# A nanobody against a MarR family regulator

The target is a bacterial DNA-binding transcriptional regulator of the MarR family, and the binder is a nanobody of 122 residues.

Target sequence: MGETTAPTPITQPTETRWLDDVEMRAWRSYVETQADLNTAIEADLRPTGLSLGDYQVLVFLSEAPDQRLRMCDLADDLQLSPSGLTRRLDGIVRRGWVERVGSDDDRRVMLAALTPEGRATLECAAPTHVDSVRRRLVDLLDEDELATLATIFDKVRTALDDA

Starting nanobody: QVQLQESGGGLVQAGGSLRLSCAAAGRTSRLRSMGWFRQAPGKEREFVGTMYLSDGYTYYADSVKGRFIISRDNAKNTVYLQMNSLKPEDTAVYYCAAIVRFGLSPFRLDYWGQGTQVTVSS

Backbone model:
């Protein structure tokens, strides 16, 4: 047996704490899977005529009380700037799926509201999107894995909200 | 992981007032809004009003504007529905609902209470 002695690494308190093998595997898995998953879901949704961005606008409005949201809240939900939301909505409004409506209480407050055509379009596309999410993620995992996944992201989201 | 409990329903004469309460328990820090829906027998559930919890912004269905007021008690995670000038057509089961976000299946509100009966007599 050859010499196996190795010096103990000396760590400095102010140096970067690089990720170890376990940490790096977890990080790489998240980054790469998130990108690949988004690409696959977008492709699955293409036959419906909706981009994933379009679908997200419509579904968030459908989940809102009275199927409308203030523009600021919708932008926050989509993680878009005000100009980014305006660009996303221009096409959707032109297609008649969403309308901009003024608030009765404050004329400076604008809401985005789901139209009957937007509702119908979303209802037609939703089974395709749900089936895609099931095939690409949910049906690959058992109940314990799903619960653990939710717990992991709850921790991260809570820390981000508190920062 | 949020539980909603309504209270305050009952029988009231037309023109009267009633105040409903909805207490939220559980992981309430993620709630975006809390609101009220109602369902009369044989009819679809309809929107009454909502409050965004971040800044207290409210809006209401046309049928109740000016008569119903949503308010809250931040210390108790509770929203209220003050119903004034009640009419017989306001008779319904009133449900509290709260939203976090699903972003997948359309038309789902995240959490619902069990409902409380409001009956307005002539």
């Amino acid at each position: 047996m050859g010499e196996t002695t190795a010096p103990t690494p000396i760590t400095q308190p102010t140096e970067t704490r690089w990720l170890d093998d376990v940490e790096m595997r977890a990080w790489r898995s998240y980054v790469e899977t998130q990108a690949d998953l988004n690409t696959a879901i977008e492709a699955d949704l293409r036959p419906t005529g909706l981009s994933l961005g379009d679908y997200q606008v419509l579904v968030f409005l459908s989940e809102a009380p009275d199927q409308r949201l203030r523009m600021c809240d919708l932008a926050d939900d989509l993680q878009l700037s005000p100009s980014g939301l305006t660009r996303r909505l221009d096409g959707i409004v032109r297609r008649g799926w969403v309308e901009r409506v003024g608030s009765d209480d404050d004329r400076r407050v604008m809401l985005a509201a789901l139209t009957p055509e937007g509702r119908a379009t979303l209802e037609c596309a939703a089974p395709t999107h749900v089936d895609s999410v099931r095939r690409r993620l949910v049906d690959l995992l058992d109940e314990d894995e799903l619960a653990t996944l939710a717990t992991i992201f709850d921790k991260v989201r809570t820390a981000l909200d508190d920062a | 992981q949020v539980q909603l409990q309504e209270s305050g329903g009952g029988l009231v004469q037309a023109g009267g007032s009633l105040r409903l309460s909805c207490a939220a328990a559980g992981r309430t820090s993620r709630l975006r809004s809390m609101g009220w829906f109602r369902q009369a027998p044989g009819k679809e559930r309809e929107f009454v009003g909502t409050m965004y919890l971040s800044d207290g912004y409210t809006y209401y269905a046309d049928s109740v504007k000016g008569r119903f007021i949503i308010s809250r008690d931040n210390a108790k995670n509770t929203v209220y529905l003050q119903m004034n000038s009640l009419k017989p057509e306001d008779t319904a089961v009133y449900y509290c609902a709260a939203i976090v976000r699903f972003g997948l299946s359309p038309f789902r509100l995240d959490y619902w209470g069990q409902g409380t009966q409001v009956t307005v007599s002539s």

The site combines helices and loops. Target residues A64 and P65 form a small nonpolar surface between the acidic E63 and D66, followed by the basic R68 and R70 and the acidic D73 and D77. Target L122, A126, V130 and V133 provide a hydrophobic helical face. The nanobody starts with CDR2 against the stretch from target P65 to D73, while CDR3 crosses target E63 and reaches the hydrophobic face.

Numbering is sequential along each chain and follows no antibody scheme. Nothing here has been assayed: all structures and effects on binding are a model's predictions. Each variant is made from, and compared with, the best design so far, called the reference.

1. Together, Y52N, R101D and F102H are predicted to worsen binding. In the reference, binder Y52 lies against target L69 and D73, binder R101 forms a salt bridge with target D77, and the backbone of binder F102 hydrogen-bonds to target E63. An aspartate at 101 could turn attraction into repulsion, but the variant cannot be placed reliably and no single mutation can be blamed. The starting design remains the reference.

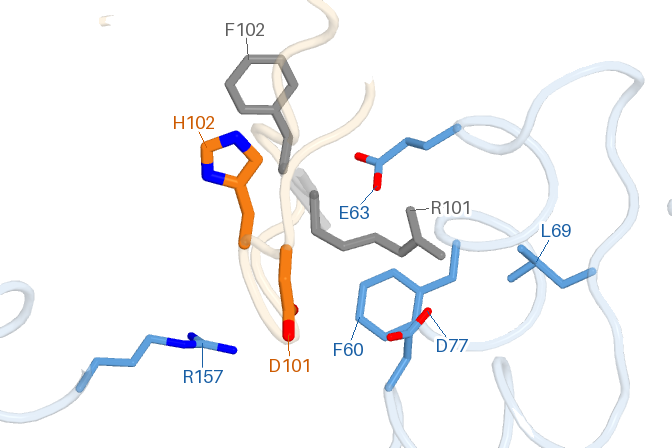
R101D and F102H laid onto the earlier pose near target F60, E63, L69 and D77, with old side chains gray, new ones orange and target residues blue. These views use one predicted model apiece and draw its polar contacts as dashes; the text follows the consensus of the predictions, so the two can differ.

2. Following Y52H, R101H and R108P, the binder is expected to hold the target less tightly. Histidine is shorter than arginine and mostly uncharged, so it is probably a poor partner for target D77. Binder R108 has no stable contact to lose, although proline could restrict the loop. The new binding geometry is uncertain, and the mutations are dropped.

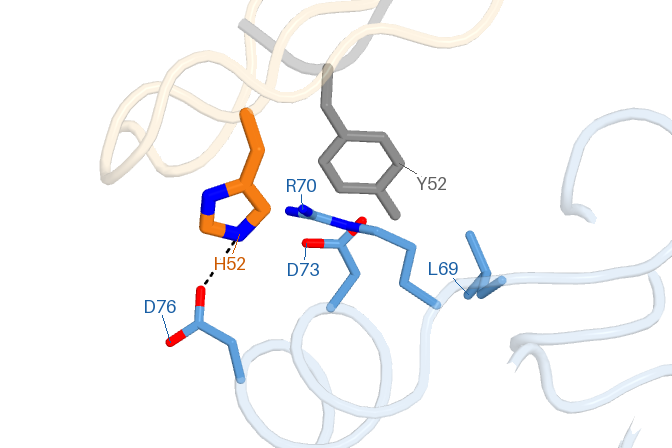
Y52H beside target L69, R70, D73 and D76.

3. Within the binder, I99T, V100G and L109Y leave predicted affinity about the same. In this CDR3 variant, position 99 gives up its packing against target A64 and P65, while the new tyrosine hydrogen-bonds to the backbone of target E63. Position 100 makes no lasting contact in either form. Losses and gains may cancel, and the reference is unchanged.

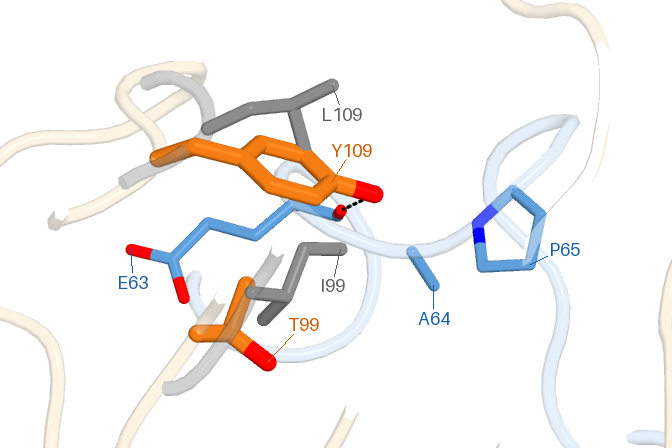
I99T and L109Y with target E63, A64 and P65.

4. The R101Q, G103N variant is modelled as a worse binder than the reference. Glutamine lacks the charge for a salt bridge with target D77. Binder G103 bonds to target E63 through its backbone, an arrangement that an added side chain might strain. With no dependable pose, both explanations are tentative, and neither mutation is kept.

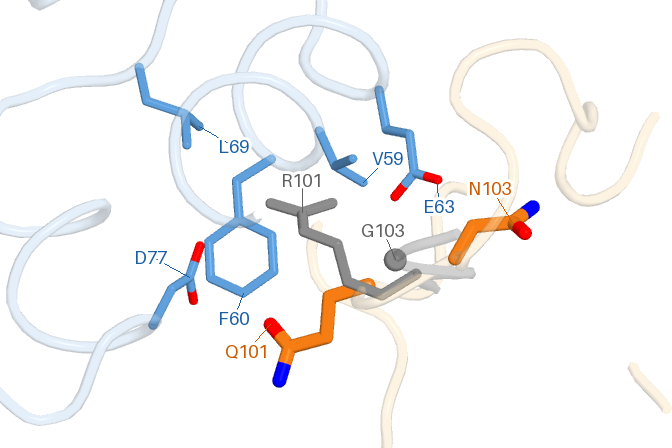
G103N and R101Q near target V59, F60, E63, L69 and D77.

5. The I99T, R101Y, F107V variant is predicted to lose much of its affinity. Three CDR3 contacts are at stake: I99 on target A64 and P65, R101 on target F60, L69 and D77, and F107 on target S62, R119, L122 and E123. Since I99T is tolerated in variant 3, the lost charge and the smaller side chain at 107 are the likelier causes, though no clear pose emerges. The reference stands.

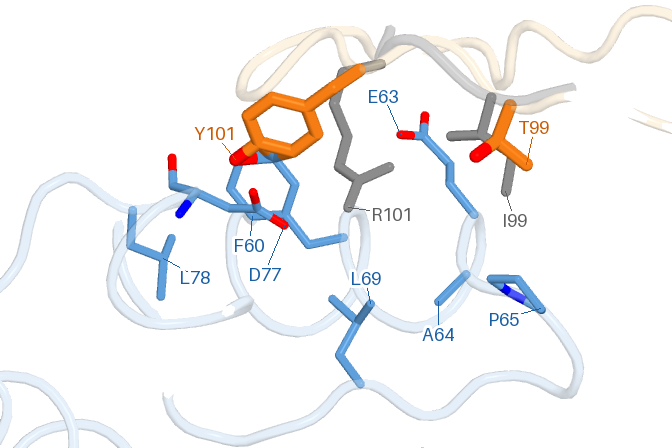
R101Y and I99T among target F60, A64, P65, L69 and D77.

6. With Y52A alone, computed binding worsens. Alanine removes the CDR2 ring that rests on target L69 and D73, and the model no longer settles on a placement. This single mutation suggests that position 52 needs more bulk than a methyl group to reach the target. It is discarded.

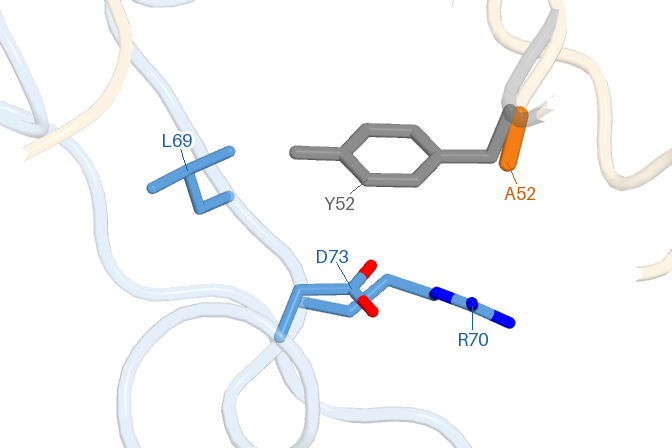
Y52A laid onto the earlier pose beside target L69, R70 and D73.

7. Following R30K, Y52G and R101W, the nanobody is predicted to bind far less tightly. Lysine preserves the positive charge that CDR1 holds near target R157, glycine removes the side chain at 52, and tryptophan offers bulk but no charge to target D77. The last two plausibly dominate, although the variant's position is unresolved. None is carried forward.

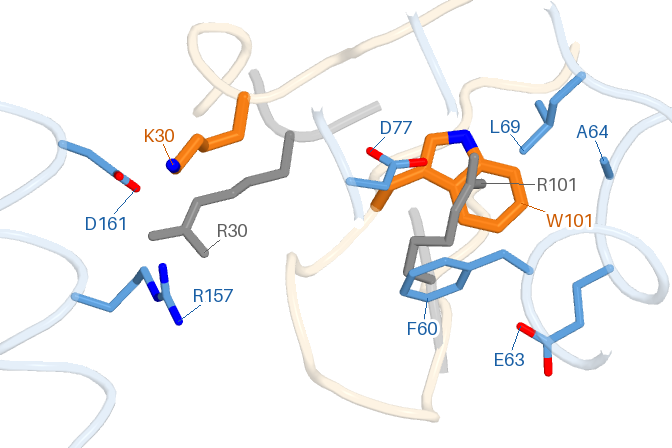
R101W and R30K with target F60, L69, D77, R157 and D161.

8. Within the binder, Y52M, Y59R and G103S greatly increase predicted affinity. Methionine keeps the packing against target D73, so that contact needs no ring. At binder position 59, hydrogen bonds to the backbone of target P65 and R68 give way to a salt bridge with target D66, and the arginine still lies against target R68 despite their like charges. Binder S103 keeps the backbone bond to target E63 and adds a further hydrogen bond and packing. The credit cannot be divided here, and this variant becomes the reference.

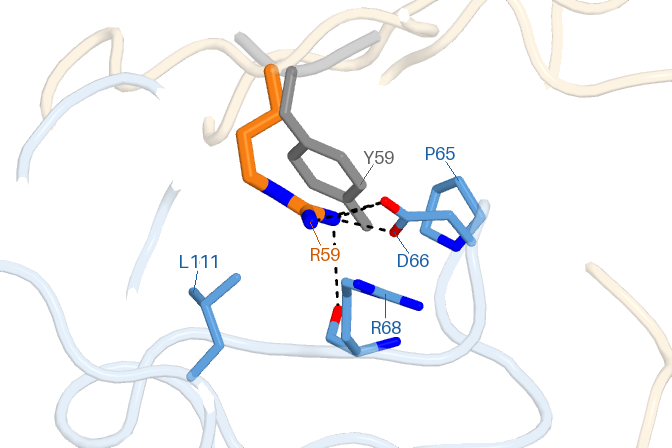
Y59R beside target P65, D66, R68 and L111.

9. The R27Y, S103R variant is computed to be about as good a binder as the reference. In CDR1, position 27 loses its contact with target D154. At binder position 103, hydrogen bonds to target E63 are exchanged for a salt bridge. The new charge pair brings no net benefit in this combination, and the reference stays.

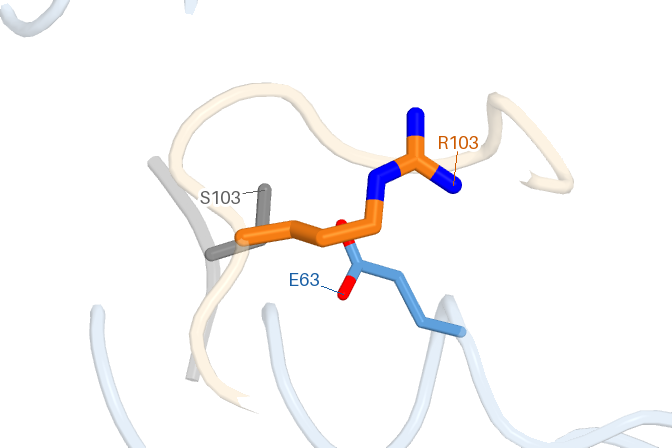
S103R with target E63.

10. The S103G variant is expected to gain affinity. Restoring glycine removes the extra hydrogen bond and packing against target E63, leaving the backbone bond. The contacts do not explain the gain, but glycine may allow a more relaxed loop conformation. This variant becomes the reference, and its advantage over the start belongs to the Y52M and Y59R pair.

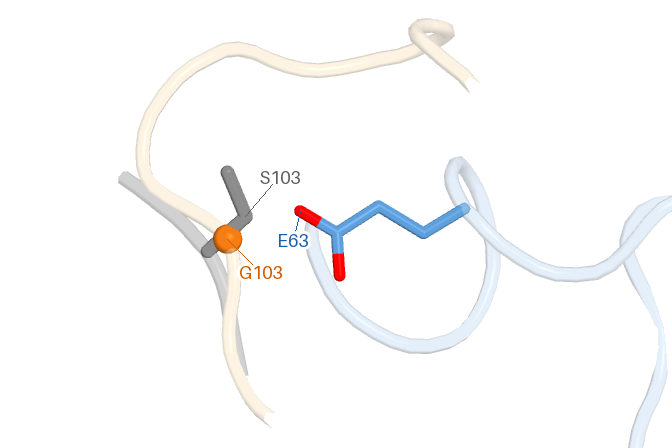
S103G with target E63.

11. With I99F and L109Y, predicted binding improves. Binder I99 rests only on target P65 in the reference, whereas phenylalanine covers both A64 and P65, a nonpolar surface well suited to a flat ring. Position 109 goes from grazing the target to having no persistent contact. Elsewhere, binder R59 and P106 gain hydrogen bonds to target P65 and R119, respectively. I99F seems the likelier contributor but is not isolated, and both mutations enter the reference.

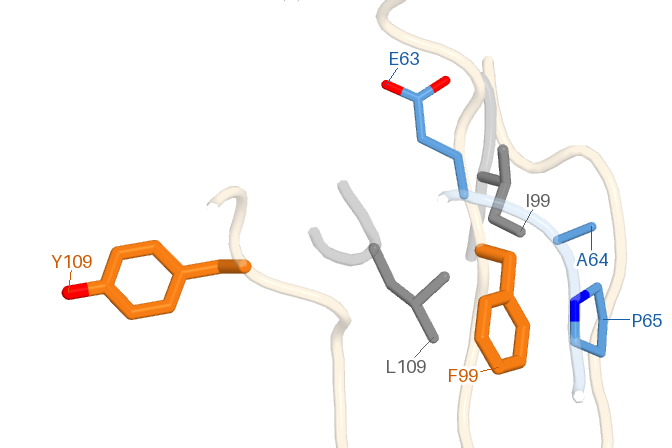
I99F and L109Y near target E63, A64 and P65.

12. Following S105E, F107P and R108D, the binder is modelled to hold the target far less tightly. In the current reference, binder R108 engages target E63 through a salt bridge, a hydrogen bond and packing, all of which aspartate loses. Position 107 leaves target E123 and A126 for E63, and glutamate at 105 finds no steady partner where serine brushed the surface. Two added acids near an acidic site probably compound the lost ring. The variant is set aside.

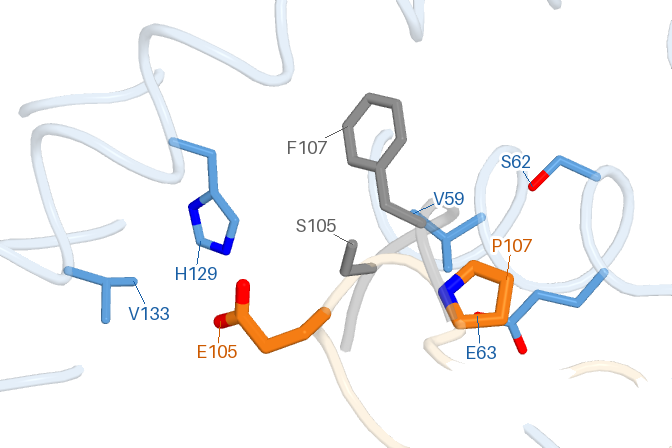
S105E and F107P near target V59, S62, E63, H129 and V133, with the old binder laid onto the new pose.

13. Within the binder, Y57W, P106I and F107I decrease predicted affinity. Tryptophan extends the CDR2 contact from target R70 to V109 and L111. Neither isoleucine, however, maintains the hold that binder P106 and F107 have on the helix bearing target R119, L122, E123 and A126. Shape appears to matter there beyond hydrophobicity, and the reference is retained.

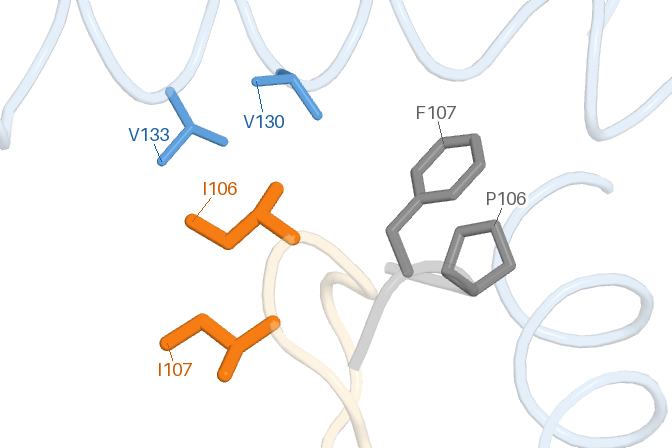
P106I and F107I near target V130 and V133, with the old binder laid onto the new pose.

14. The D55Q, R59D, F107L variant is predicted to be a far worse binder than the reference. Glutamine removes the charge paired with target R70, aspartate reverses the charge facing target D66, and leucine replaces the ring on target E123 and A126. Breaking both CDR2 salt bridges is a plausible cause, but there is no trustworthy pose to confirm it. The mutations are dropped.

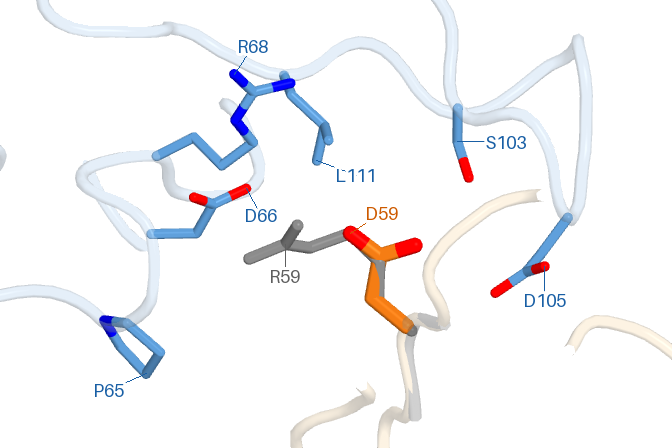
R59D laid onto the earlier pose near target P65, D66, R68 and D105.

15. The Y57V variant is expected to lose affinity. Valine still touches target R70, as tyrosine does, while several CDR3 contacts rearrange. The local contacts offer little explanation, though a broad ring may lie against an arginine better than a short branched chain can. Binder Y57 stays.

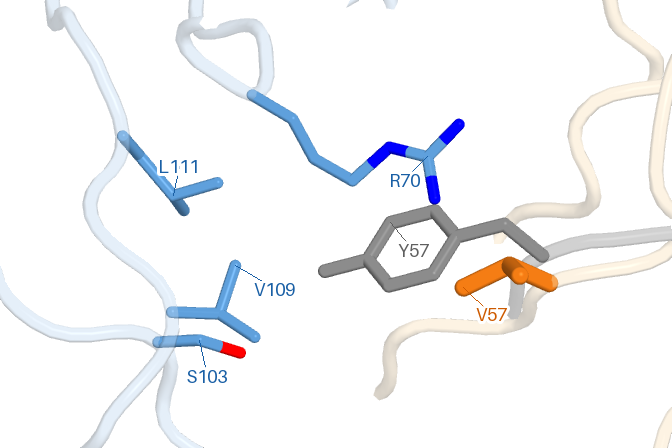
Y57V with target R70, S103, V109 and L111.

16. With Y57D and F107R, computed binding worsens sharply. Aspartate keeps the packing against target R70 and adds a salt bridge, but arginine at 107 loses the contact with target E123 and A126. Binder R108 also loosens its grip on target E63. The new charge pair apparently cannot make up for removing the two aromatic rings, and the reference stands.

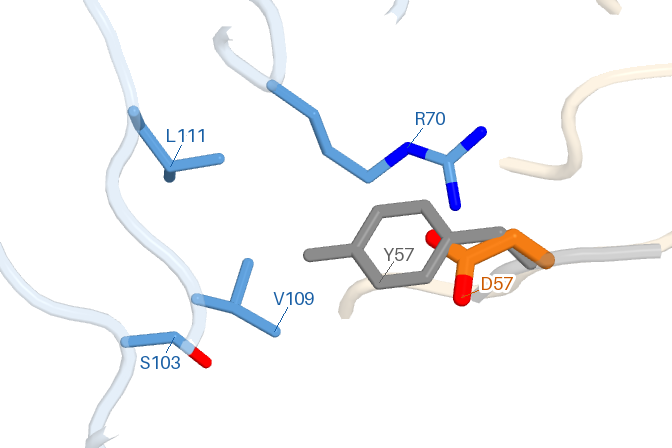
Y57D with target R70, S103, V109 and L111.

17. Following R59S, the nanobody is predicted to bind less tightly. Serine loses the salt bridge to target D66, the hydrogen bond to the backbone of target P65 and the packing against target R68. This single mutation isolates the value of binder R59, which probably lies in both its reach and its charge. Arginine is kept.

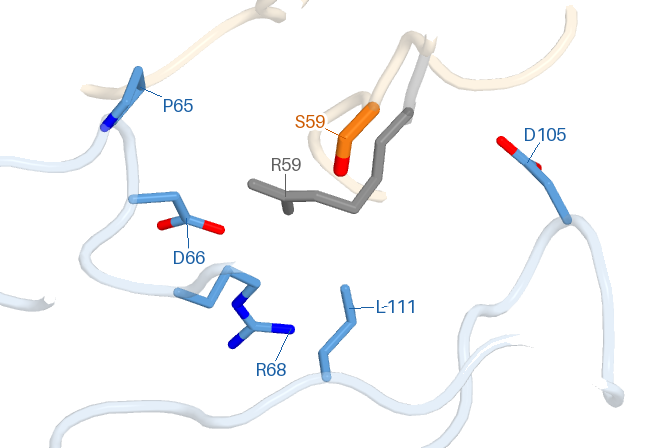
R59S near target P65, D66, R68, D105 and L111.

18. Within the binder, R59N and R108T greatly decrease predicted affinity. Asparagine only grazes target R68 and threonine scarcely meets target E63, so the salt bridges to target D66 and E63 both disappear. New bridges from binder R27 and R30 to target D154 and D161 do not compensate. The larger loss than with R59S suggests that binder R108 contributes too, although the substitutes at 59 differ. Neither mutation is adopted.

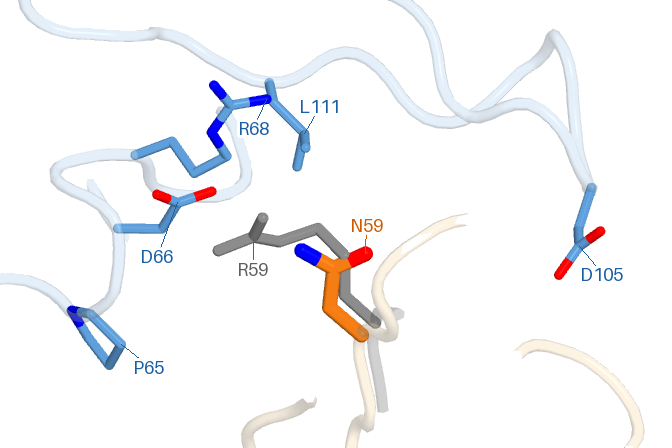
R59N near target P65, D66, R68, D105 and L111.

The best design overall is variant 11, which carries Y52M, Y59R, I99F and L109Y. It is predicted to bind far better than the starting nanobody, and its interface is modelled with confidence.

Final sequence: QVQLQESGGGLVQAGGSLRLSCAAAGRTSRLRSMGWFRQAPGKEREFVGTMMLSDGYTRYADSVKGRFIISRDNAKNTVYLQMNSLKPEDTAVYYCAAFVRFGLSPFRYDYWGQGTQVTVSS

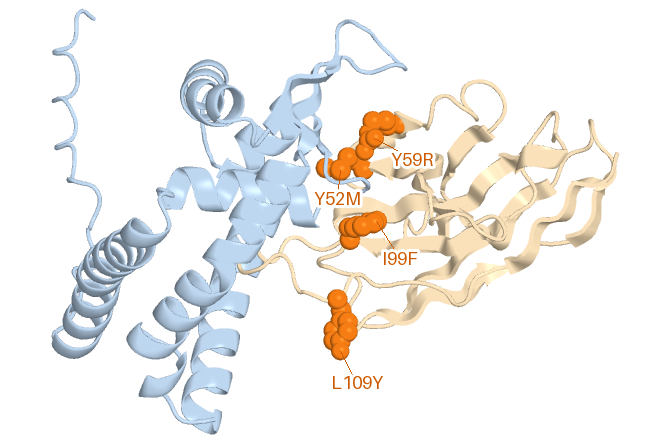
The whole final complex, with the target pale blue, the binder pale orange and the side chains that differ from the start as orange spheres.

The predictions favor long, positively charged binder side chains opposite the target's acids: R59 for target D66, R101 for target D77 and R108 for target E63. Only R59 is tested alone, but every variant that replaces either of the others fares worse. Binder D55 supplies the opposite pairing with target R70.

Around these charges, the model prefers closely fitting, largely nonpolar binder residues: methionine at 52 against target D73, tyrosine at 57 against target R70, and phenylalanine at 99, introduced together with Y109, over target A64 and P65. Binder L104, P106 and F107 cover the helical face from target L122 to V133, and glycine does best at 103, where the backbone alone bonds to target E63.

The predictions argue against very small residues at binder position 52, short ones at 57 or 59, acids facing target E63, D66 or D77, and combinations that replace binder P106 or F107. An added hydrogen bond or salt bridge does not by itself mean tighter predicted binding.